# Mutations in a minibinder against bacterial cytidine deaminase

The target is a bacterial cytidine deaminase, an enzyme that converts cytidine to uridine. The site combines one face of a helix near its N-terminus with neighbouring loops.

Target sequence: MVESDYVPDESTLDLIKKAFNAKNNAYARYSGFKVGAVALTGDGSIFTGCNVENASYGLTMCAERVALFKAYSEGKRDIKTIVVIGETDDPISPCGACRQVILELAPEAEIVLVNRDMTKILKFKTAELLPYAFKL

Starting binder: GSEKEIERYAEEALENVENDEKLYNDLSKMKGKSKKEVSLFLTRLFEKIFKKFPTKEAVKLAKKTLKMMMEILGDEMPHRMKNILYILQ

The target helix presents L13, D14, I16, K17, F20 and K23, and the loops supply E87, R116, D117, M118 and T119. All structures and binding effects here are computed, and none is an experimental finding. Each mutant is compared with the parent sequence, the best design up to that point.

## I84N

Binder I84, in helix 5, rests against target M118 and T119. For the I84N mutant, the predicted affinity declines sharply. No reliable pose emerges, plausibly because a polar amide is a poor substitute for hydrocarbon beside methionine.

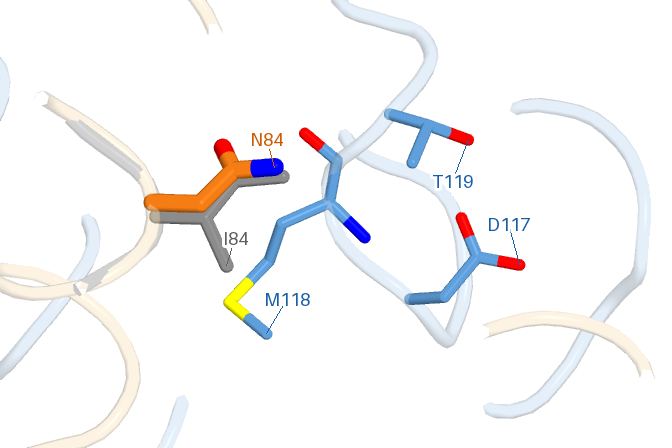
I84N on the parent pose near target D117, M118 and T119, with the old side chain gray, the new one orange and target residues blue. Only one of the repeated predictions is pictured each time, with dashes for its possible hydrogen bonds; the description keeps to bonds found in a majority of the models.

## H79S+R80K

In binder helix 5, H79 grazes target V7, while R80 brushes target S4, D5, V7 and T119. The predicted consequence of H79S+R80K is strengthened binding. S79 makes no lasting contact, but K80 lies against target T119 and hydrogen-bonds to its backbone. That bond may explain the gain, although neither mutation is tested alone. Both are carried forward.

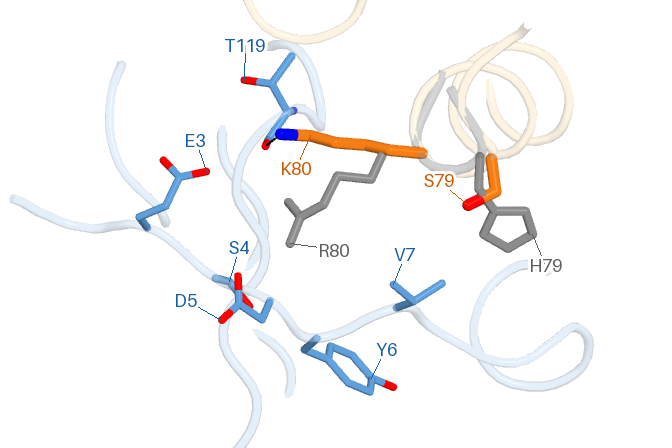
H79S+R80K beside target residues E3 to V7 and T119.

## E47Q+Y86P

Binder E47, in helix 3, skims target D117 and K120; Y86, in helix 5, covers target L13 and D14 and hydrogen-bonds to D14. The modelled affinity conferred by E47Q+Y86P falls far below that of the parent sequence, with no dependable pose. Proline removes the ring and may distort the helix, but its effect is not separated from that of E47Q.

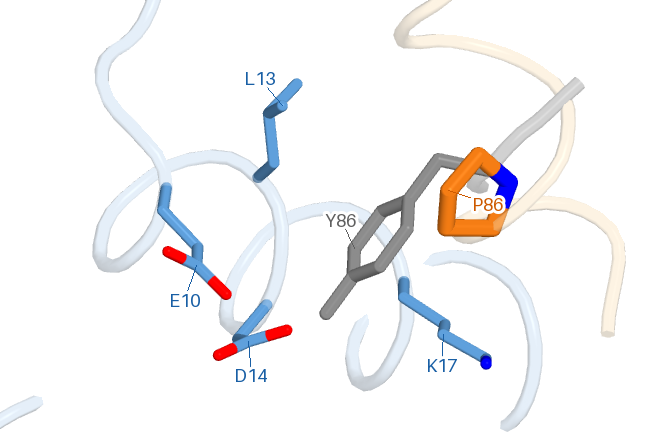
Y86P on the parent pose near target E10, L13, D14 and K17.

## I87F

Binder I87, in helix 5, nestles among target L13, I16, K17 and M118. The I87F mutant loses much of its predicted affinity and cannot be placed with confidence. Phenylalanine is hydrophobic too, but its ring is probably too bulky here.

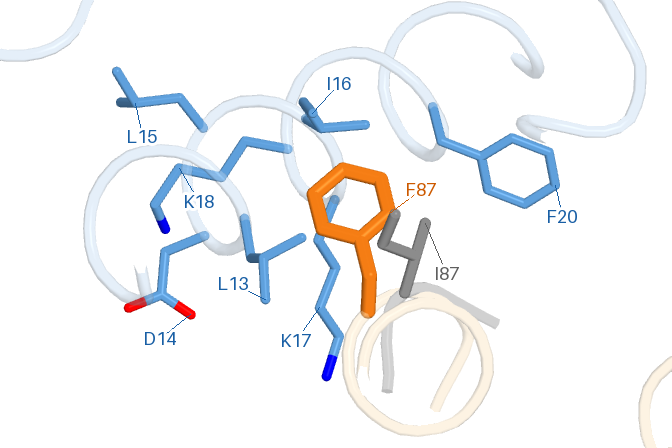
I87F on the parent pose near target L13, I16, K17 and F20.

## F46M+F50L

In binder helix 3, F46 contacts target D117, and F50 contacts target R116 and D117. The binder with F46M+F50L is a predicted hit comparable to the parent sequence, which is retained. M46 has no stable contact, and L50 keeps only D117. Binder F53 now meets target R116 and D117, and binder Y86 reaches target E10. These additions may offset contacts lost by binder T43, T55 and I84.

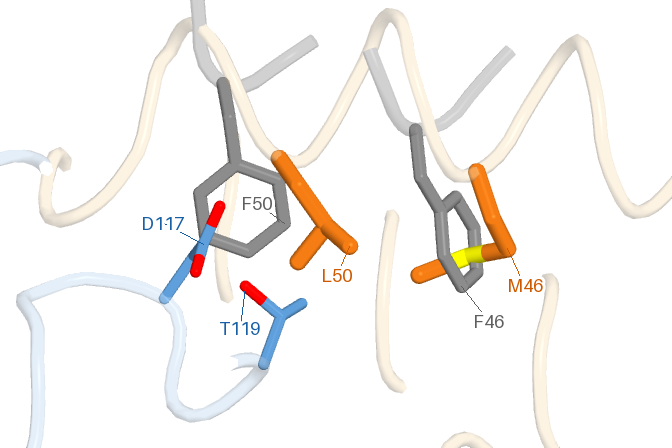
F46M+F50L near target D117 and T119, with the parent laid onto the mutant pose.

## I87R

Arginine replaces binder I87, which touches target L13, I16, K17 and M118. With I87R, the binder is expected to grip the target far worse. It finds no convincing pose, probably because a long cationic side chain suits neither the nonpolar residues nor K17.

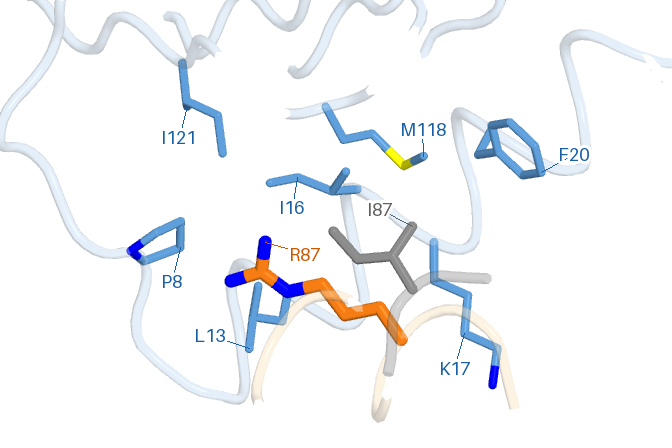
I87R on the parent pose near target L13, I16, K17 and M118.

## I87L+Q89N

Binder I87 sits between the target helix and M118, while the binder's terminal Q89 only grazes target K17. For the I87L+Q89N mutant, the computed affinity declines steeply, and the pose is uncertain. Leucine matches isoleucine in size, so branching may matter, though Q89N could contribute.

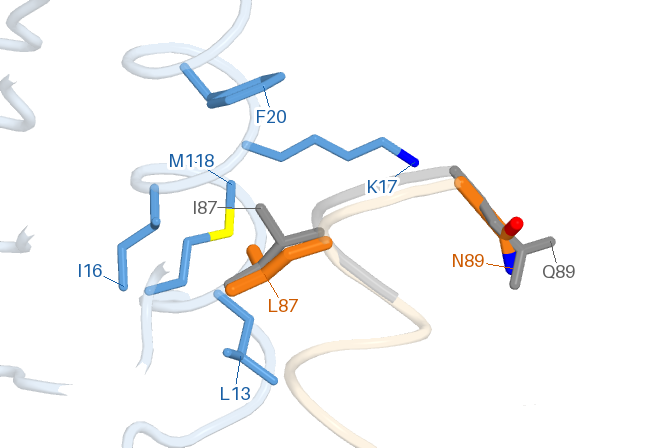
I87L+Q89N beside target L13, I16, K17, F20 and M118.

## F50Y

Binder F50 lies against target loop residues R116 and D117. The modelled consequence of F50Y is stronger binding, and the mutation is kept. Y50 retains both partners, binder I87 gains target F20, and binder T55 trades its hydrogen bond with target E87 for packing. A hydroxyl-bearing ring may suit this charged surface, but no new bond from Y50 explains the gain.

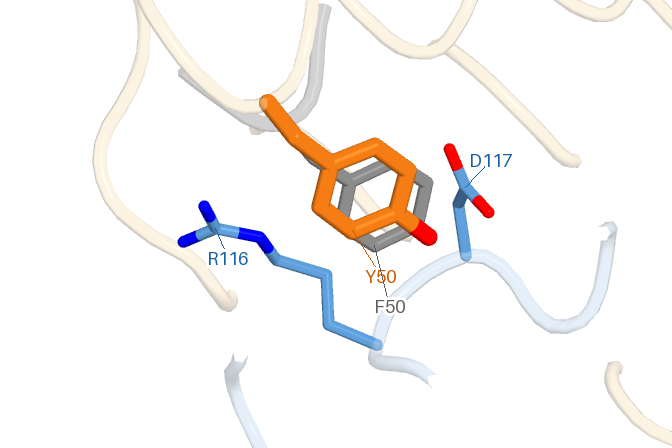
F50Y beside target R116 and D117.

## T55E

Binder T55, in helix 4, leans on target E87. The predicted affinity conferred by T55E roughly equals that of the parent sequence, which stays unchanged. E55 forms salt bridges with target K23 and R116, but repulsion from the adjacent target E87 may cancel their benefit.

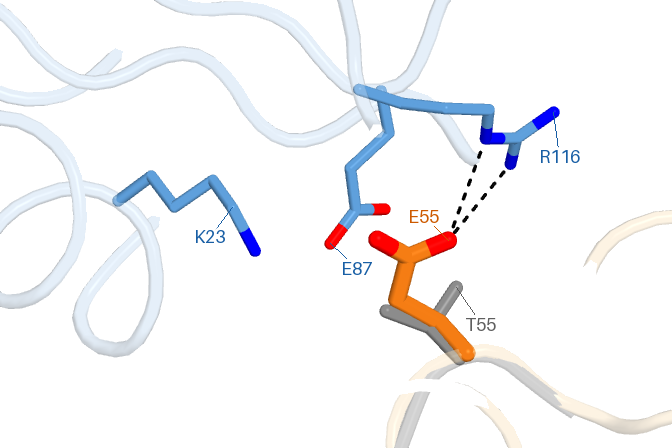
T55E among target K23, E87 and R116.

## I87M+L88V

Binder I87 contacts target L13, I16, K17, F20 and M118, and its neighbour L88 shares the last two. The I87M+L88V mutant loses substantial affinity in the prediction and has no well-defined pose. Flexible methionine and shorter valine may both fit less snugly, and either could be responsible.

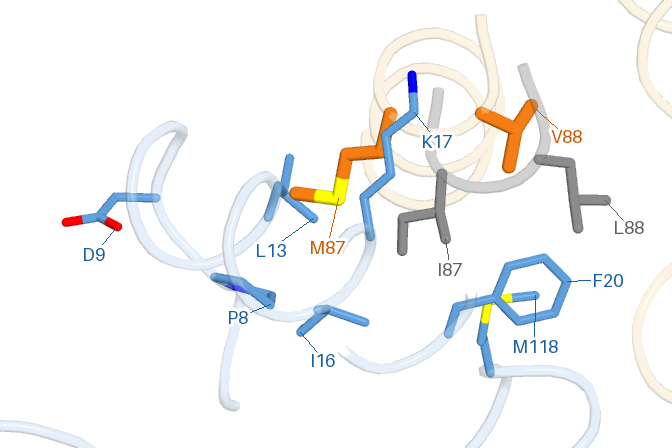
I87M+L88V on the parent pose near target L13, I16, K17, F20 and M118.

## Q89W

Binder Q89, just beyond helix 5, makes only glancing contact with target K17. With Q89W, the binder is predicted to hold the target much more weakly, and its placement is unresolved. The small original contact does not explain this; the large indole may crowd the helix end.

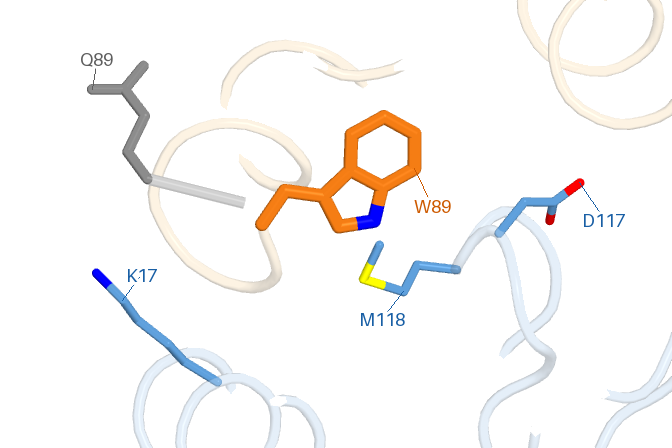
Q89W on the parent pose near target K17, D117 and M118.

## N83D+L88H

In binder helix 5, N83 touches target L13, and L88 meets target F20 and M118. For the N83D+L88H mutant, the modelled affinity declines greatly, leaving no trustworthy pose. Both mutations raise polarity against nonpolar partners, a likely cost that cannot be assigned to either alone.

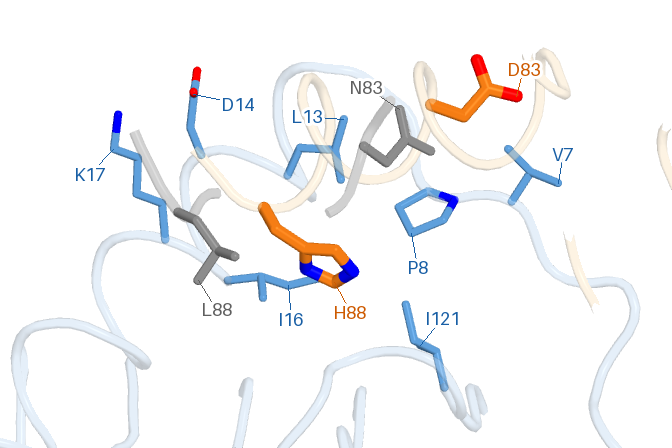
N83D+L88H on the parent pose near target L13, D14, I16 and K17.

## F46N+I87E

Binder F46 rests on target D117, and binder I87 occupies the patch around target L13, I16 and M118. The predicted consequence of F46N+I87E is greatly weakened binding, without a settled pose. Burying a carboxylate, losing the ring or both may be the cause.

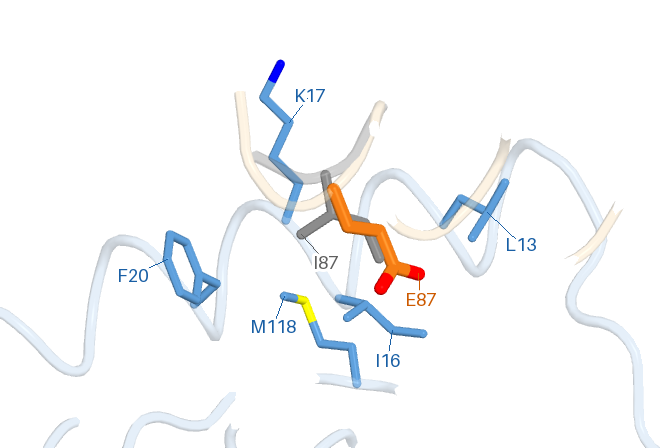
I87E on the parent pose near target L13, I16, K17, F20 and M118.

## A62Q

Binder A62, in helix 4, has no persistent target contact. The computed affinity conferred by A62Q exceeds that of the parent sequence. Q62 reaches target D117 and hydrogen-bonds to its backbone, apparently spanning a gap that alanine cannot. The mutation is carried forward.

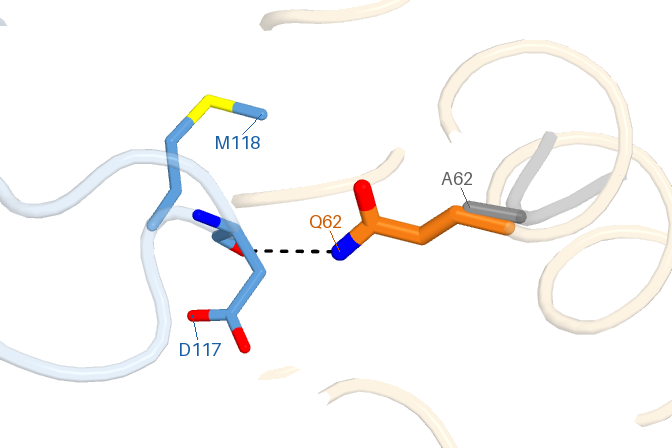
A62Q beside target D117 and M118.

## Y50Q

The ring of binder Y50 covers target R116 and D117. The Y50Q mutant loses a large share of its predicted affinity, even though Q50 hydrogen-bonds to both. Binder Q62 exchanges its backbone bond and packing at D117 for a side-chain bond, and binder T55 leaves target E87. Broad packing seems to matter more here than added hydrogen bonds.

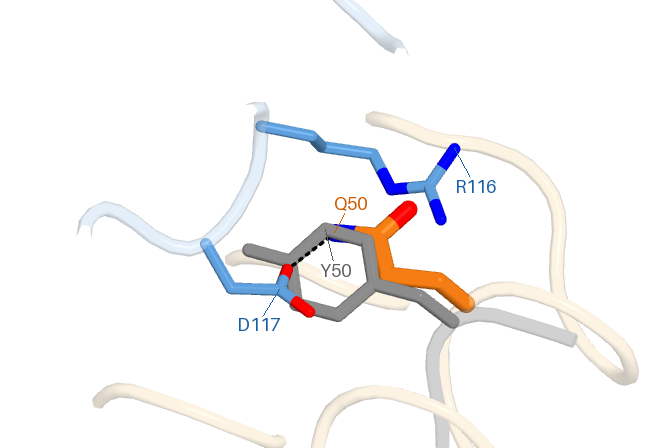
Y50Q beside target R116 and D117.

## N19D+K67E

Binder N19, in a loop, and K67, in helix 4, make no sustained contact with the target. The binder with N19D+K67E is computed to be a hit comparable to the parent sequence. Neither new residue engages the target, which probably explains the result, and neither is kept.

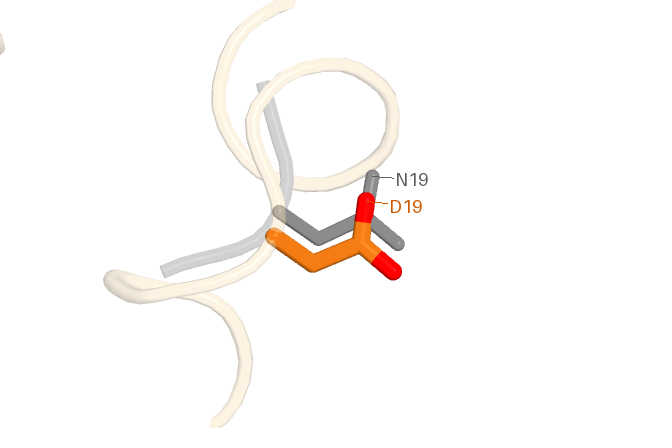
N19D, with no target residue close enough to draw.

## F46K

Binder F46 presses against target D117. With F46K, the binder is expected to grip the target far worse, and no clear pose results. Although lysine could pair with aspartate, this position appears to prefer nonpolar bulk, consistent with the tolerance of methionine in F46M+F50L.

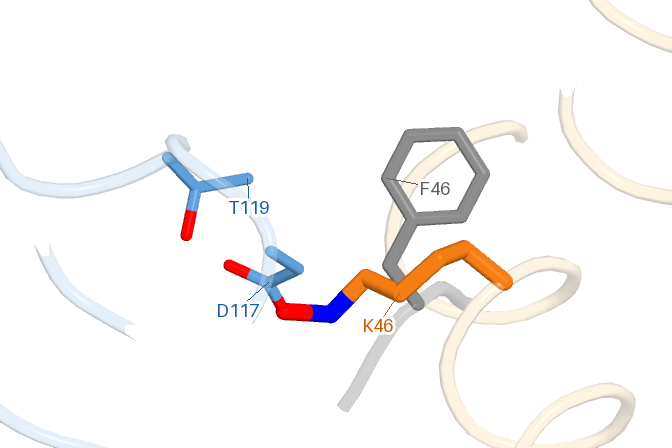
F46K beside target D117 and T119.

## I87D

Binder I87 is surrounded by target L13, I16, K17, F20 and M118. For the I87D mutant, the predicted affinity drops sharply, with no reliable placement. Aspartate probably underfills the space and buries a charge that K17 cannot adequately offset.

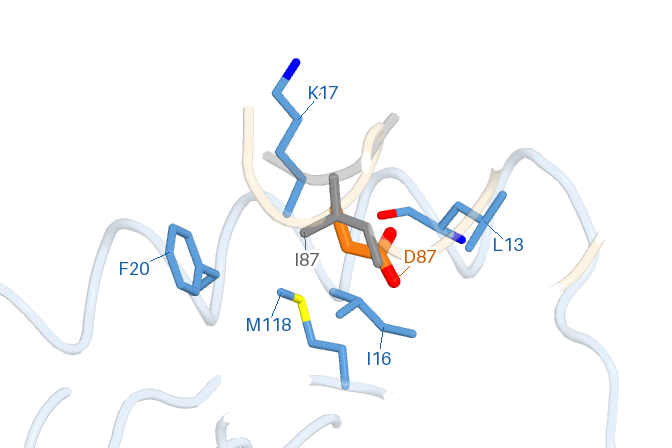
I87D on the parent pose near target L13, I16, K17, F20 and M118.

## E47K+T55E

Binder E47 lightly brushes target D117 and K120, and binder T55 rests on target E87. The predicted consequence of E47K+T55E is strengthened binding, and both mutations are kept. K47 only grazes D117, E55 forms a salt bridge with target R116 while staying near target E87, and binder I87 loses target F20. Since T55E alone is neutral, reversing the charge near D117 may supply the gain. However, that earlier mutant lacks Q62, so E47K is not isolated.

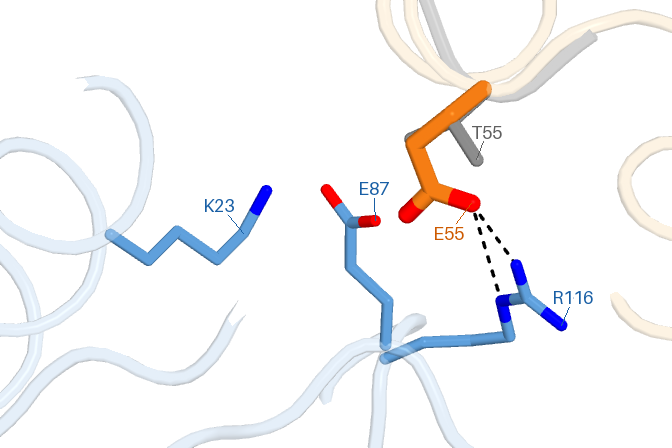
T55E among target K23, E87 and R116.

## The final design and what the target favors

The best design carries E47K+F50Y+T55E+A62Q+H79S+R80K. It has a confidently modelled interface and is predicted to bind far better than the start.

Final binder: GSEKEIERYAEEALENVENDEKLYNDLSKMKGKSKKEVSLFLTRLFKKIYKKFPEKEAVKLQKKTLKMMMEILGDEMPSKMKNILYILQ

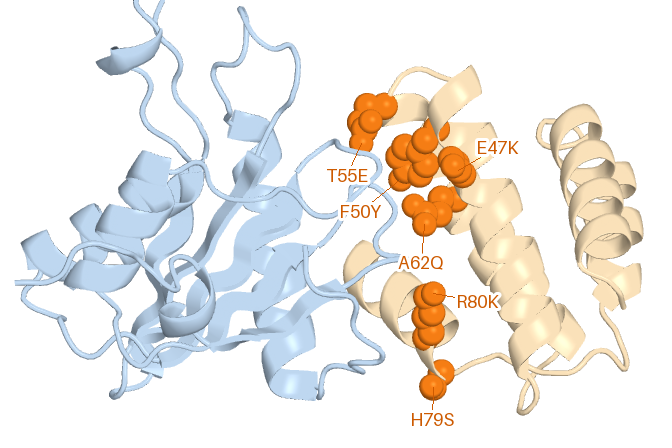
The final complex, with the target pale blue, the binder pale orange and side chains that differ from the start as orange spheres.

The predictions favor a closely fitted hydrophobic face on binder helix 5, with I84, I87 and L88 against target L13, I16, F20 and M118, flanked by N83 and Y86. Isoleucine is preferred at 87, where every replacement tried, alone or paired, accompanies a large predicted loss. The evidence for positions 83, 86 and 88 comes only from double mutants.

Along the target loop from R116 to T119, the predictions favor nonpolar bulk at binder position 46, tyrosine at 50 and hydrogen-bond donors that reach the target backbone, as Q62 and K80 do. Binder E55 is favored together with K47, but shows no benefit alone. The predictions argue against polar or charged residues on the hydrophobic face, lysine at 46, glutamine at 50, tryptophan at 89 and, probably, proline within helix 5.